Editing a nanobody against a bacterial archease domain-containing protein

Target sequence: MSDETDEDGIRVIEHTADWALRLRGGDLPELFRRAAEGLARLLVADAAAVPLDQARDIVLEAYDTEDLLVDWLGELVYWAERDEMVFPVADLRQVTATRLEGTVRGGRVTEMQKHIKAVTYHDLAIRETESGLEVTVVFDV

Starting nanobody (VHH): QLQLVESGGGLVQAGGSMRLSCAASRNDGVKFVGWHRQAPGKQRELVAKINGGSAYYADSVKGRFTISRDNTKNTVYLQMNSLKVEDTAVYYCAARLYGRAERYWGQGTQVTVSS

Here is the predicted structure of the unmutated complex.
């Protein structure tokens, strides 16, 4: 049975004390791009309406791929919480097991539906599947 | 530039406790990565990471070590309980600036656990 809520590889999972994203991608760059888009869906009611008039460069190095994903989302959360800037679109020039380089695009939002305290390591594991990669990321809100 | 200063190391008996501190030289834009250690003859390894209120621990220290951060002092701590001889190492804290890949390391503090 197909999961229509997962057609774009992003599912928001709500809990009383936290939220999660279930993400799928064919490879690491797609998984990380979808992570940025999924985070935007958590942060604002209409992620498609976020302005795309701002761009920021990101370069990250981490110890493993799960750590890299936490750092990636942590950068985006930092800008959302400090600057009220949400970046749903990522142009990733490189995503390896331990390094990410790219540019994010987004803009200032006037209202956020969630304030994220942390990107957590809870049960964090990127798993290989028949169709690529899958991960669930839990946020402390 | 970002400078990190570790403190709190020393000699402790097995079963004992010790708390390490790491202070950053600037307040804004600092993301603490966490604590690492390097035992004699081994490569530097991650001990604990912190991101907001969530922490990750290496299996060898889980349940015994606790990482925490005081944002008002721009300082990260490592509380080490039930210490074992194999915890003997130089302990380093690491941080980076948001948006930058470069990691900054402290000079390290020696922890020696005697049996």
């Amino acid at each position: 049975m197909s999961d229509e809520t997962d057609e774009d590889g992003i599912r928001v999972i709500e809990h009383t004390a936290d939220w999660a994203l279930r993400l799928r991608g064919g490879d690491l760059p797609e998984l990380f791009r979808r992570a940025a888009e999924g985070l935007a869906r958590l942060l604002v009611a209409d992620a498609a309406a976020v302005p795309l008039d701002q761009a920021r460069d990101i370069v990250l190095e981490a110890y493993d791929t799960e750590d890299l994903l936490v750092d990636w989302l942590g950068e985006l959360v930092y800008w959302a919480e400090r600057d009220e800037m949400v970046f749903p679109v990522a142009d990733l020039r490189q995503v390896t097991a331990t390094r990410l380089e790219g540019t994010v695009r987004g803009g200032r939002v006037t209202e956020m539906q969630k304030h994220i305290k942390a990107v957590t390591y809870h049960d964090l594991a990127i798993r290989e599947t028949e169709s690529g990669l899958e991960v669930t990321v839990v946020f402390d809100v | 530039q970002l400078q990190l200063v570790e403190s709190g190391g020393g000699l402790v008996q097995a079963g004992g406790s010790m708390r390490l501190s790491c202070a950053a030289s600037r307040n804004d834009g600092v993301k603490f990565v966490g604590w690492h250690r390097q035992a004699p003859g081994k490569q530097r390894e991650l001990v604990a990471k912190i991101n907001g209120g969530s922490a990750y621990y290496a299996d060898s220290v889980k349940g015994r070590f606790t990482i925490s951060r005081d944002n008002t002092k721009n300082t990260v701590y490592l509380q080490m309980n039930s210490l074992k001889v194999e915890d003997t190492a130089v302990y380093y804290c690491a941080a980076r600036l948001y948006g930058r890949a470069e990691r900054y390391w402290g000079q390290g503090t020696q922890v020696t656990v005697s049996s």

The site centred on an acidic target helix carrying D67, D71, E75 and Y78, flanked by strands and the loop tyrosines Y63 and Y121. The nanobody's K31 (CDR1) and K49 (CDR2) formed salt bridges to the helix, while its framework H36 and L46 lay against target Y63. CDR2 also reached target V119 to Y121, and CDR3 spanned target V59, E75 and Y78. Numbering is sequential along each chain, not Kabat or IMGT. All structures and binding outcomes here were computed, and none came from an assay.

In the D28W+Y98M mutant, predicted recognition of the target was far poorer than in the parent, meaning the best design so far. Binder Y98 in CDR3 had rested on target E75 and Y78, while binder D28 only grazed target R82. No reliable complex emerged, so neither edit could be singled out.

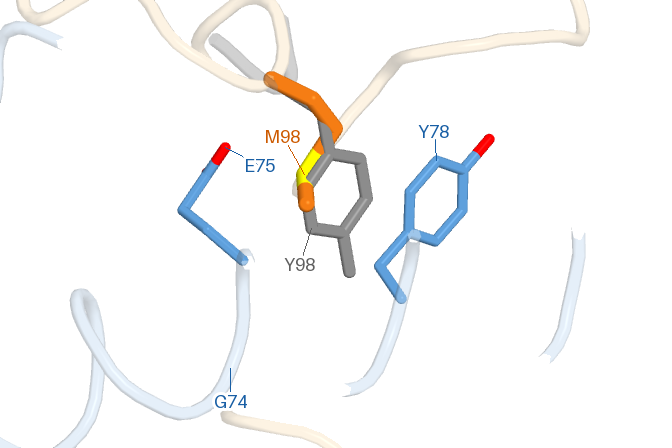
Y98M beside target E75 and Y78, with the old side chain gray, the new one orange and target residues blue. Each close-up shows one of several predicted models, with close polar atoms joined by dashes; a bond that most other predictions lack is treated as absent in the text.

Per the model, Y56R+A101S probably enhanced recognition, and it became the parent. In CDR2, arginine kept the tyrosine's packing against target Y121 and added a salt bridge to target D64, plausibly suiting a spot both aromatic and acidic. In CDR3, serine still touched target V59 but lost alanine's backbone hydrogen bond to it and the contact with target L60.

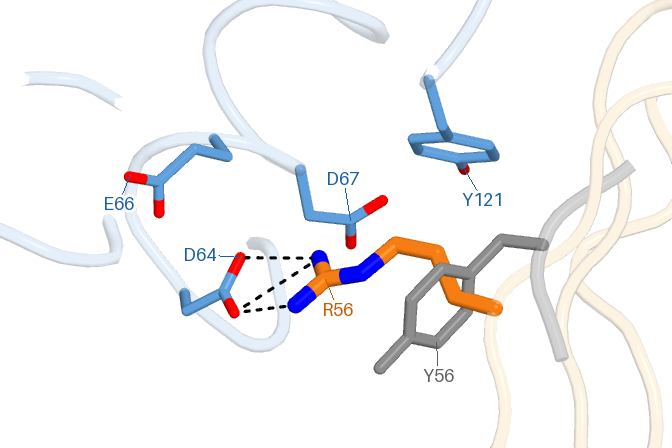
Y56R beside target D64, D67 and Y121.

For I50F+R56I, the computation gave far weaker binding. Isoleucine at 56 could not keep the bridge to target D64, and phenylalanine added bulk where binder I50 had hardly met target Y121. Either might have hurt, but the mutant could not be placed with confidence.

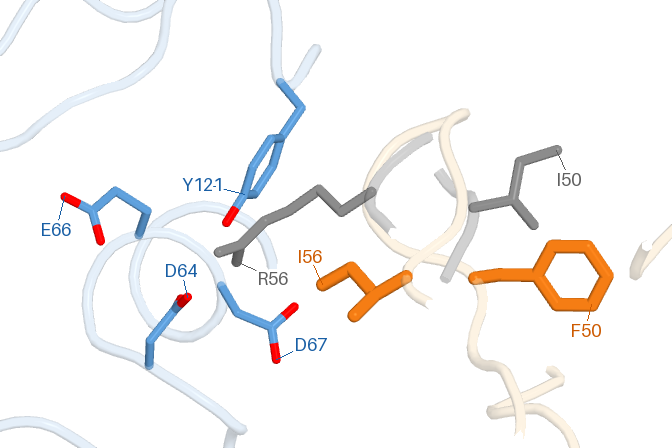
I50F+R56I near target D64, D67 and Y121.

A look at N51Y+Y98V showed impaired binding in the model. Binder N51 in CDR2 had hydrogen-bonded to the target V119 backbone. Tyrosine offered only packing, on target V70, G74, A118 and V119, and binder K31 lost its bridge to target D71. Valine added contact with target W79, but extra packing apparently did not repay the polar losses.

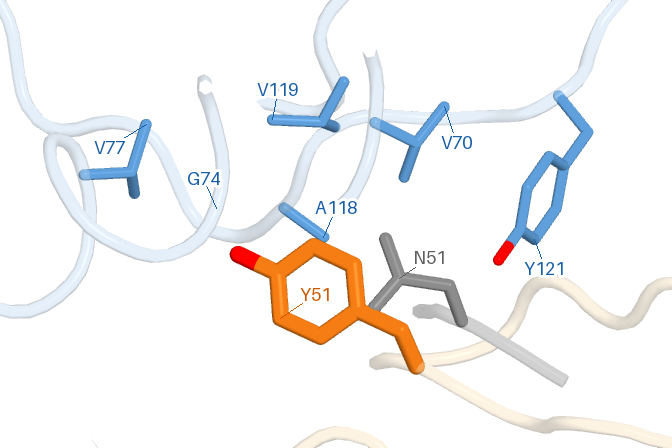
N51Y among target V70, G74, A118 and V119.

Against K49R+N51R, the parent was expected to remain the better binder. Binder K49 had bridged target D67 and D71, whereas R49 held only D67. Binder R51 picked up D71 but gave up the target V119 backbone bond, and binder S54 came off target T120. Even with binder K31 newly bridging target E75, placement seemed to matter more than added charge.

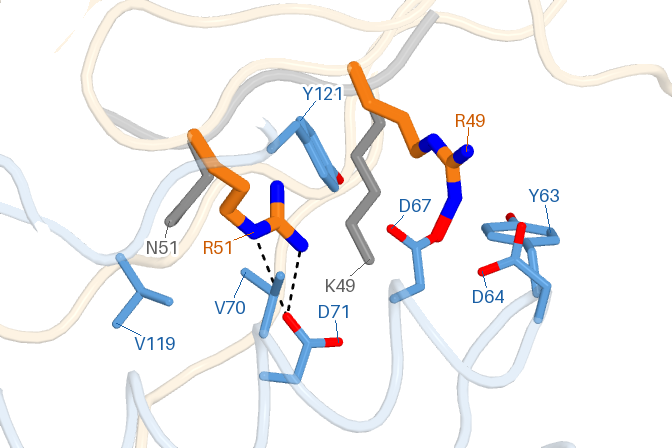
K49R+N51R near target D67, D71 and V119.

In the K49Y+N51L mutant, modelled recognition was far poorer than in the parent. There was no dependable structure, but tyrosine lacks the charge that had paired with target D67 and D71, and leucine's side chain cannot hydrogen-bond to target V119.

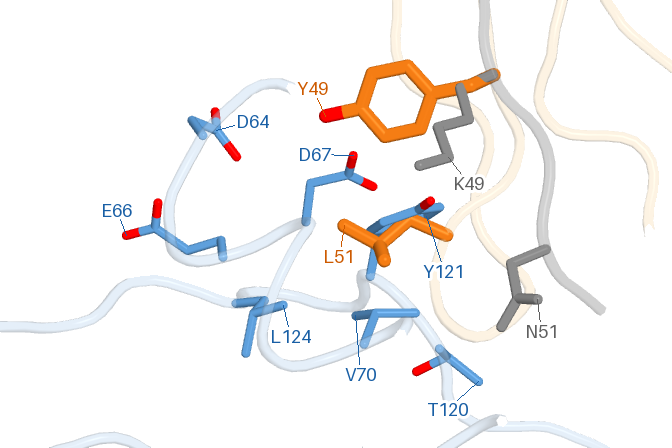
K49Y+N51L laid onto the parent's pose, near target D67, V70 and Y121.

Per the model, N51F+Y98F probably impaired recognition severely. Binder F51 still lay against target V70 and Y121 but made no bond to target V119, and binder F98 kept target Y78 but not E75. Binder S54 also lost its grip on target T120 and the Y121 backbone, suggesting a disturbance that spread along CDR2.

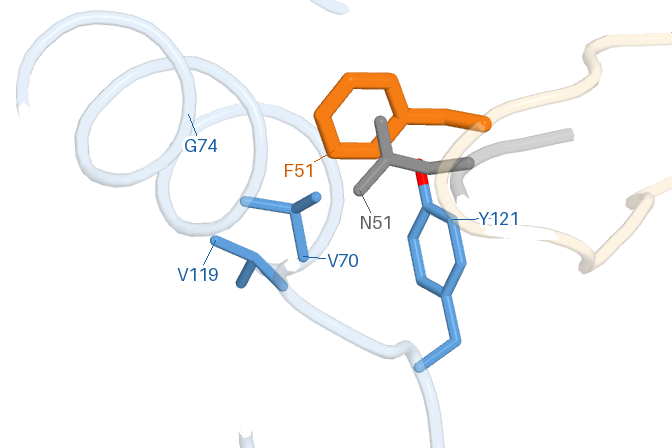
N51F beside target V70, V119 and Y121.

Computed binding for L97F+Y98F was essentially unaltered, so the parent stayed. Binder position 97 made no steady target contact with either side chain, and F98 packed against target E75 and Y78 as tyrosine had. The hydroxyl looked dispensable, making N51F the likelier problem in the previous mutant.

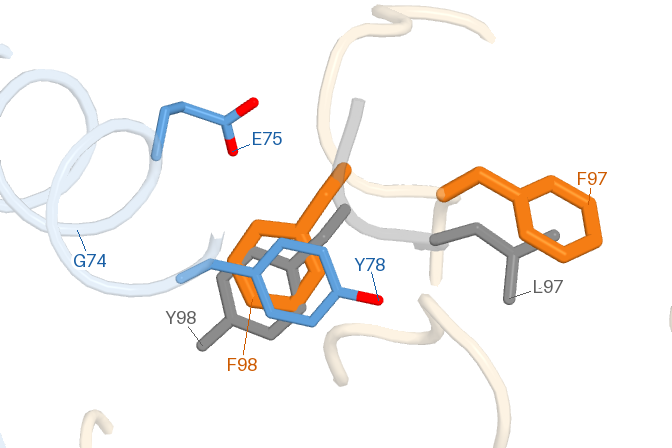
L97F+Y98F near target G74, E75 and Y78.

S54N+Y98G turned out to impair predicted binding greatly. Binder S54 had nestled against target T120 and Y121, bonding to the latter's backbone, and asparagine may have fitted poorly there. Glycine also removed the ring that had covered target E75 and Y78. No trustworthy complex was available to separate these effects.

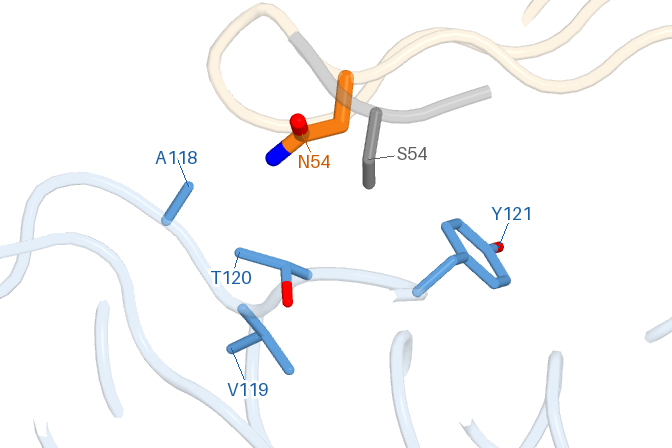
S54N beside target V119, T120 and Y121.

Had G52I+S54N gone ahead, it would have replaced a better predicted binder. Binder G52 had only brushed target A118 and D140, whereas isoleucine met target V77 and Y78, and the nanobody shifted. Binder N54 bonded to the backbone of target V119 instead of Y121, while binder N51 lost its hold on both. Added bulk may have pushed CDR2 out of position.

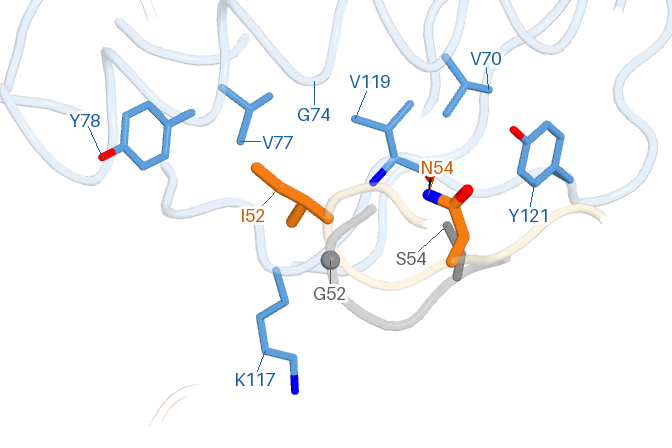
G52I+S54N near target V77, Y78, V119 and Y121, with the parent laid onto the new pose.

In the Y98I+S101Y mutant, predicted recognition was poorer than in the parent. Binder I98 kept target E75 and Y78 and added W79, binder Y101 stayed on target V59, and binder R103 gained a bond to the target E61 backbone. These contacts did not explain the decline.

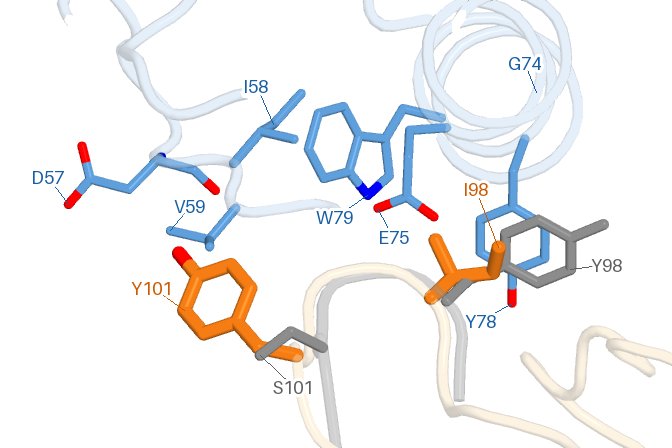
Y98I+S101Y near target V59, E75, Y78 and W79.

By the model's account, S54F+R56Y probably impaired recognition badly. Restoring tyrosine removed the charge that had paired with target D64, and no convincing complex formed. Since the starting design had tolerated Y56, suspicion fell on a large ring replacing the small serine beside target T120, though that edit was not tried alone.

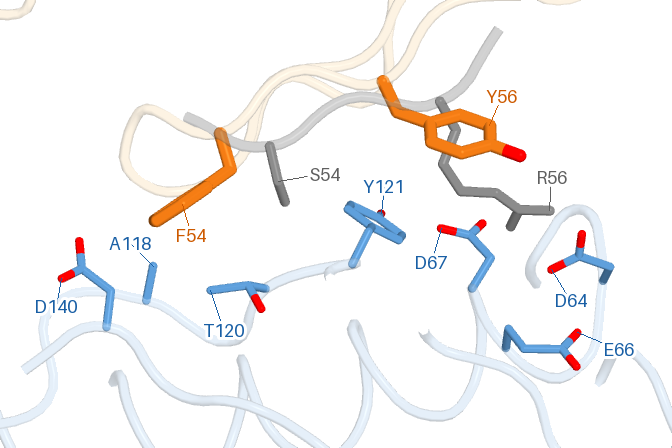
S54F+R56Y near target D64, T120 and Y121.

For S54I+G99E, computed binding was far weaker. Isoleucine removed serine's hydroxyl beside target Y121. Binder G99 had bonded through its backbone to target E75, so glutamate there may have set acid against acid, although the mutant's placement was too uncertain to tell.

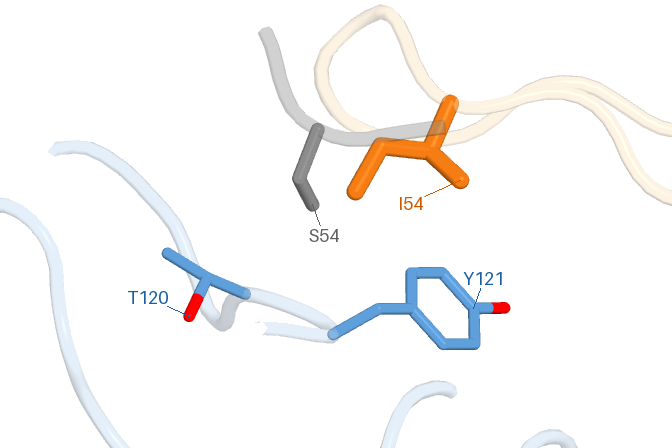
S54I beside target T120 and Y121.

A look at N51H+R96Y showed weaker predicted binding. Histidine packed against target V70, V119 and Y121 without asparagine's bond to the backbone. In CDR3, tyrosine traded arginine's salt bridge with target E75 for a bond to the target E61 backbone. Either loss could have been responsible.

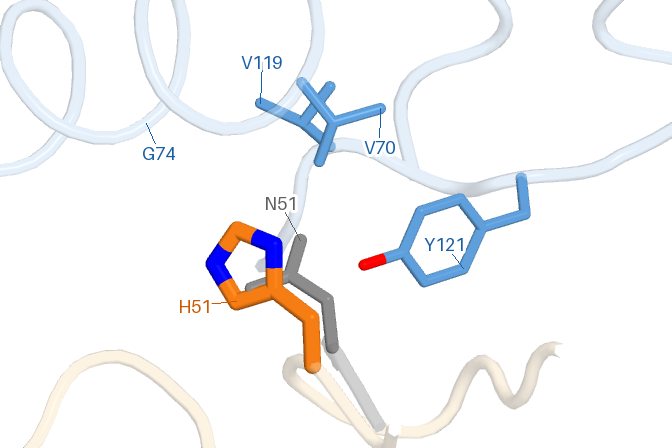
N51H beside target V70, V119 and Y121.

Set against S54G+R56F, the parent was expected to be much the better binder. Glycine removed the side chain that had met target T120 and Y121, and phenylalanine could not bridge to target D64. With no credible complex, the cost of each remained unknown.

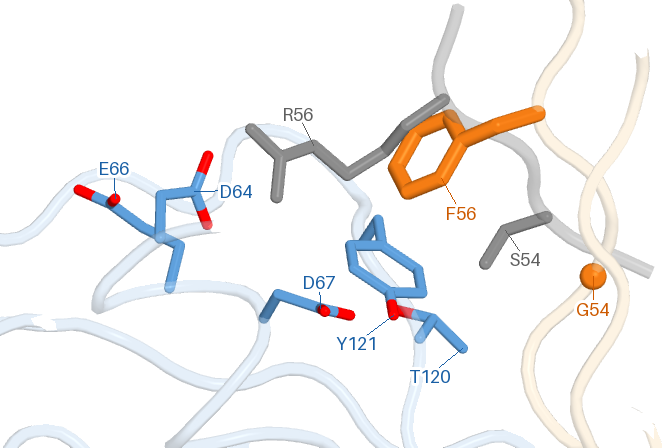
S54G+R56F near target D64, T120 and Y121.

In the G29D+L97F mutant, predicted recognition was greatly improved over the parent, and both edits were kept. Binder G29 in CDR1 had scarcely reached target Y78. Aspartate packed against it, hydrogen-bonded to it and formed a salt bridge with target R82. Binder F97 had no steady target contact, yet nearby G99 and S101 gained backbone bonds to target V59, and S101 packed against target L60. Aspartate plausibly suited this basic end of the helix, while phenylalanine may have helped shape CDR3, so the credit belonged to the pair.

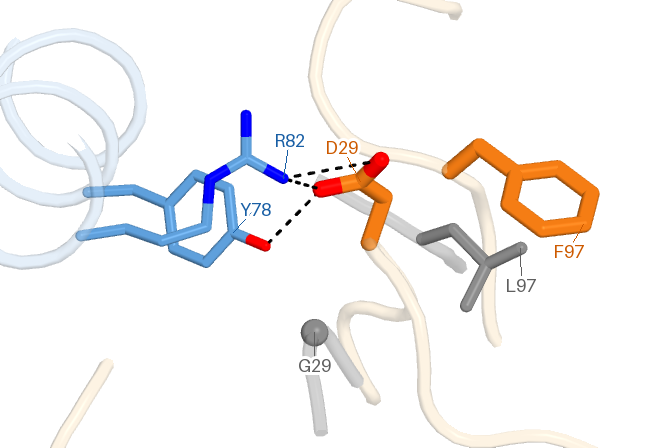
G29D+L97F near target Y78 and R82.

The best design overall was G29D+Y56R+L97F+A101S, with a confidently modelled interface and far better predicted binding than the start: QLQLVESGGGLVQAGGSMRLSCAASRNDDVKFVGWHRQAPGKQRELVAKINGGSARYADSVKGRFTISRDNTKNTVYLQMNSLKVEDTAVYYCAARFYGRSERYWGQGTQVTVSS

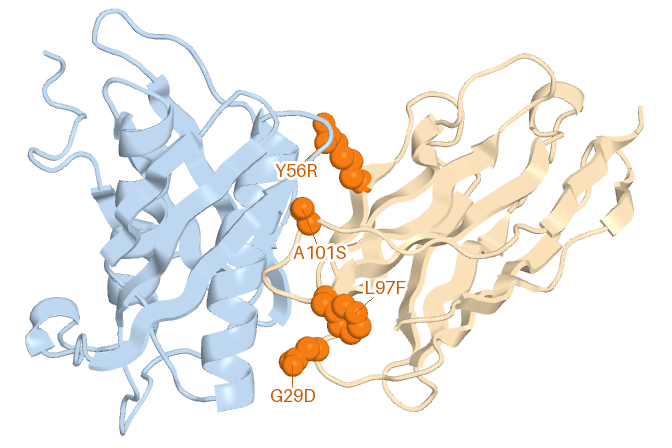
The whole final complex, target pale blue and nanobody pale orange, with side chains that differ from the start as orange spheres.

The predictions favored charges matched locally to the target. Binder K31, K49, R56 and R96 faced the acidic stretch of target D64, D67, D71 and E75, while the acidic binder D29 met target R82. An aromatic ring at binder 98 suited target Y78, binder H36, L46 and R103 surrounded target Y63, and the backbones of binder G99 and S101 paired with target V59.

In CDR2, the predictions favored keeping small residues, N51, G52 and S54, beside the target strand leading to Y121. Every mutant that changed one of them fared worse, though always with a second edit present. The changes to avoid appeared to be bulk in that loop, removing the charge at binder 49, 56 or 96, dropping the ring at 98, and trading well-placed polar bonds for extra packing.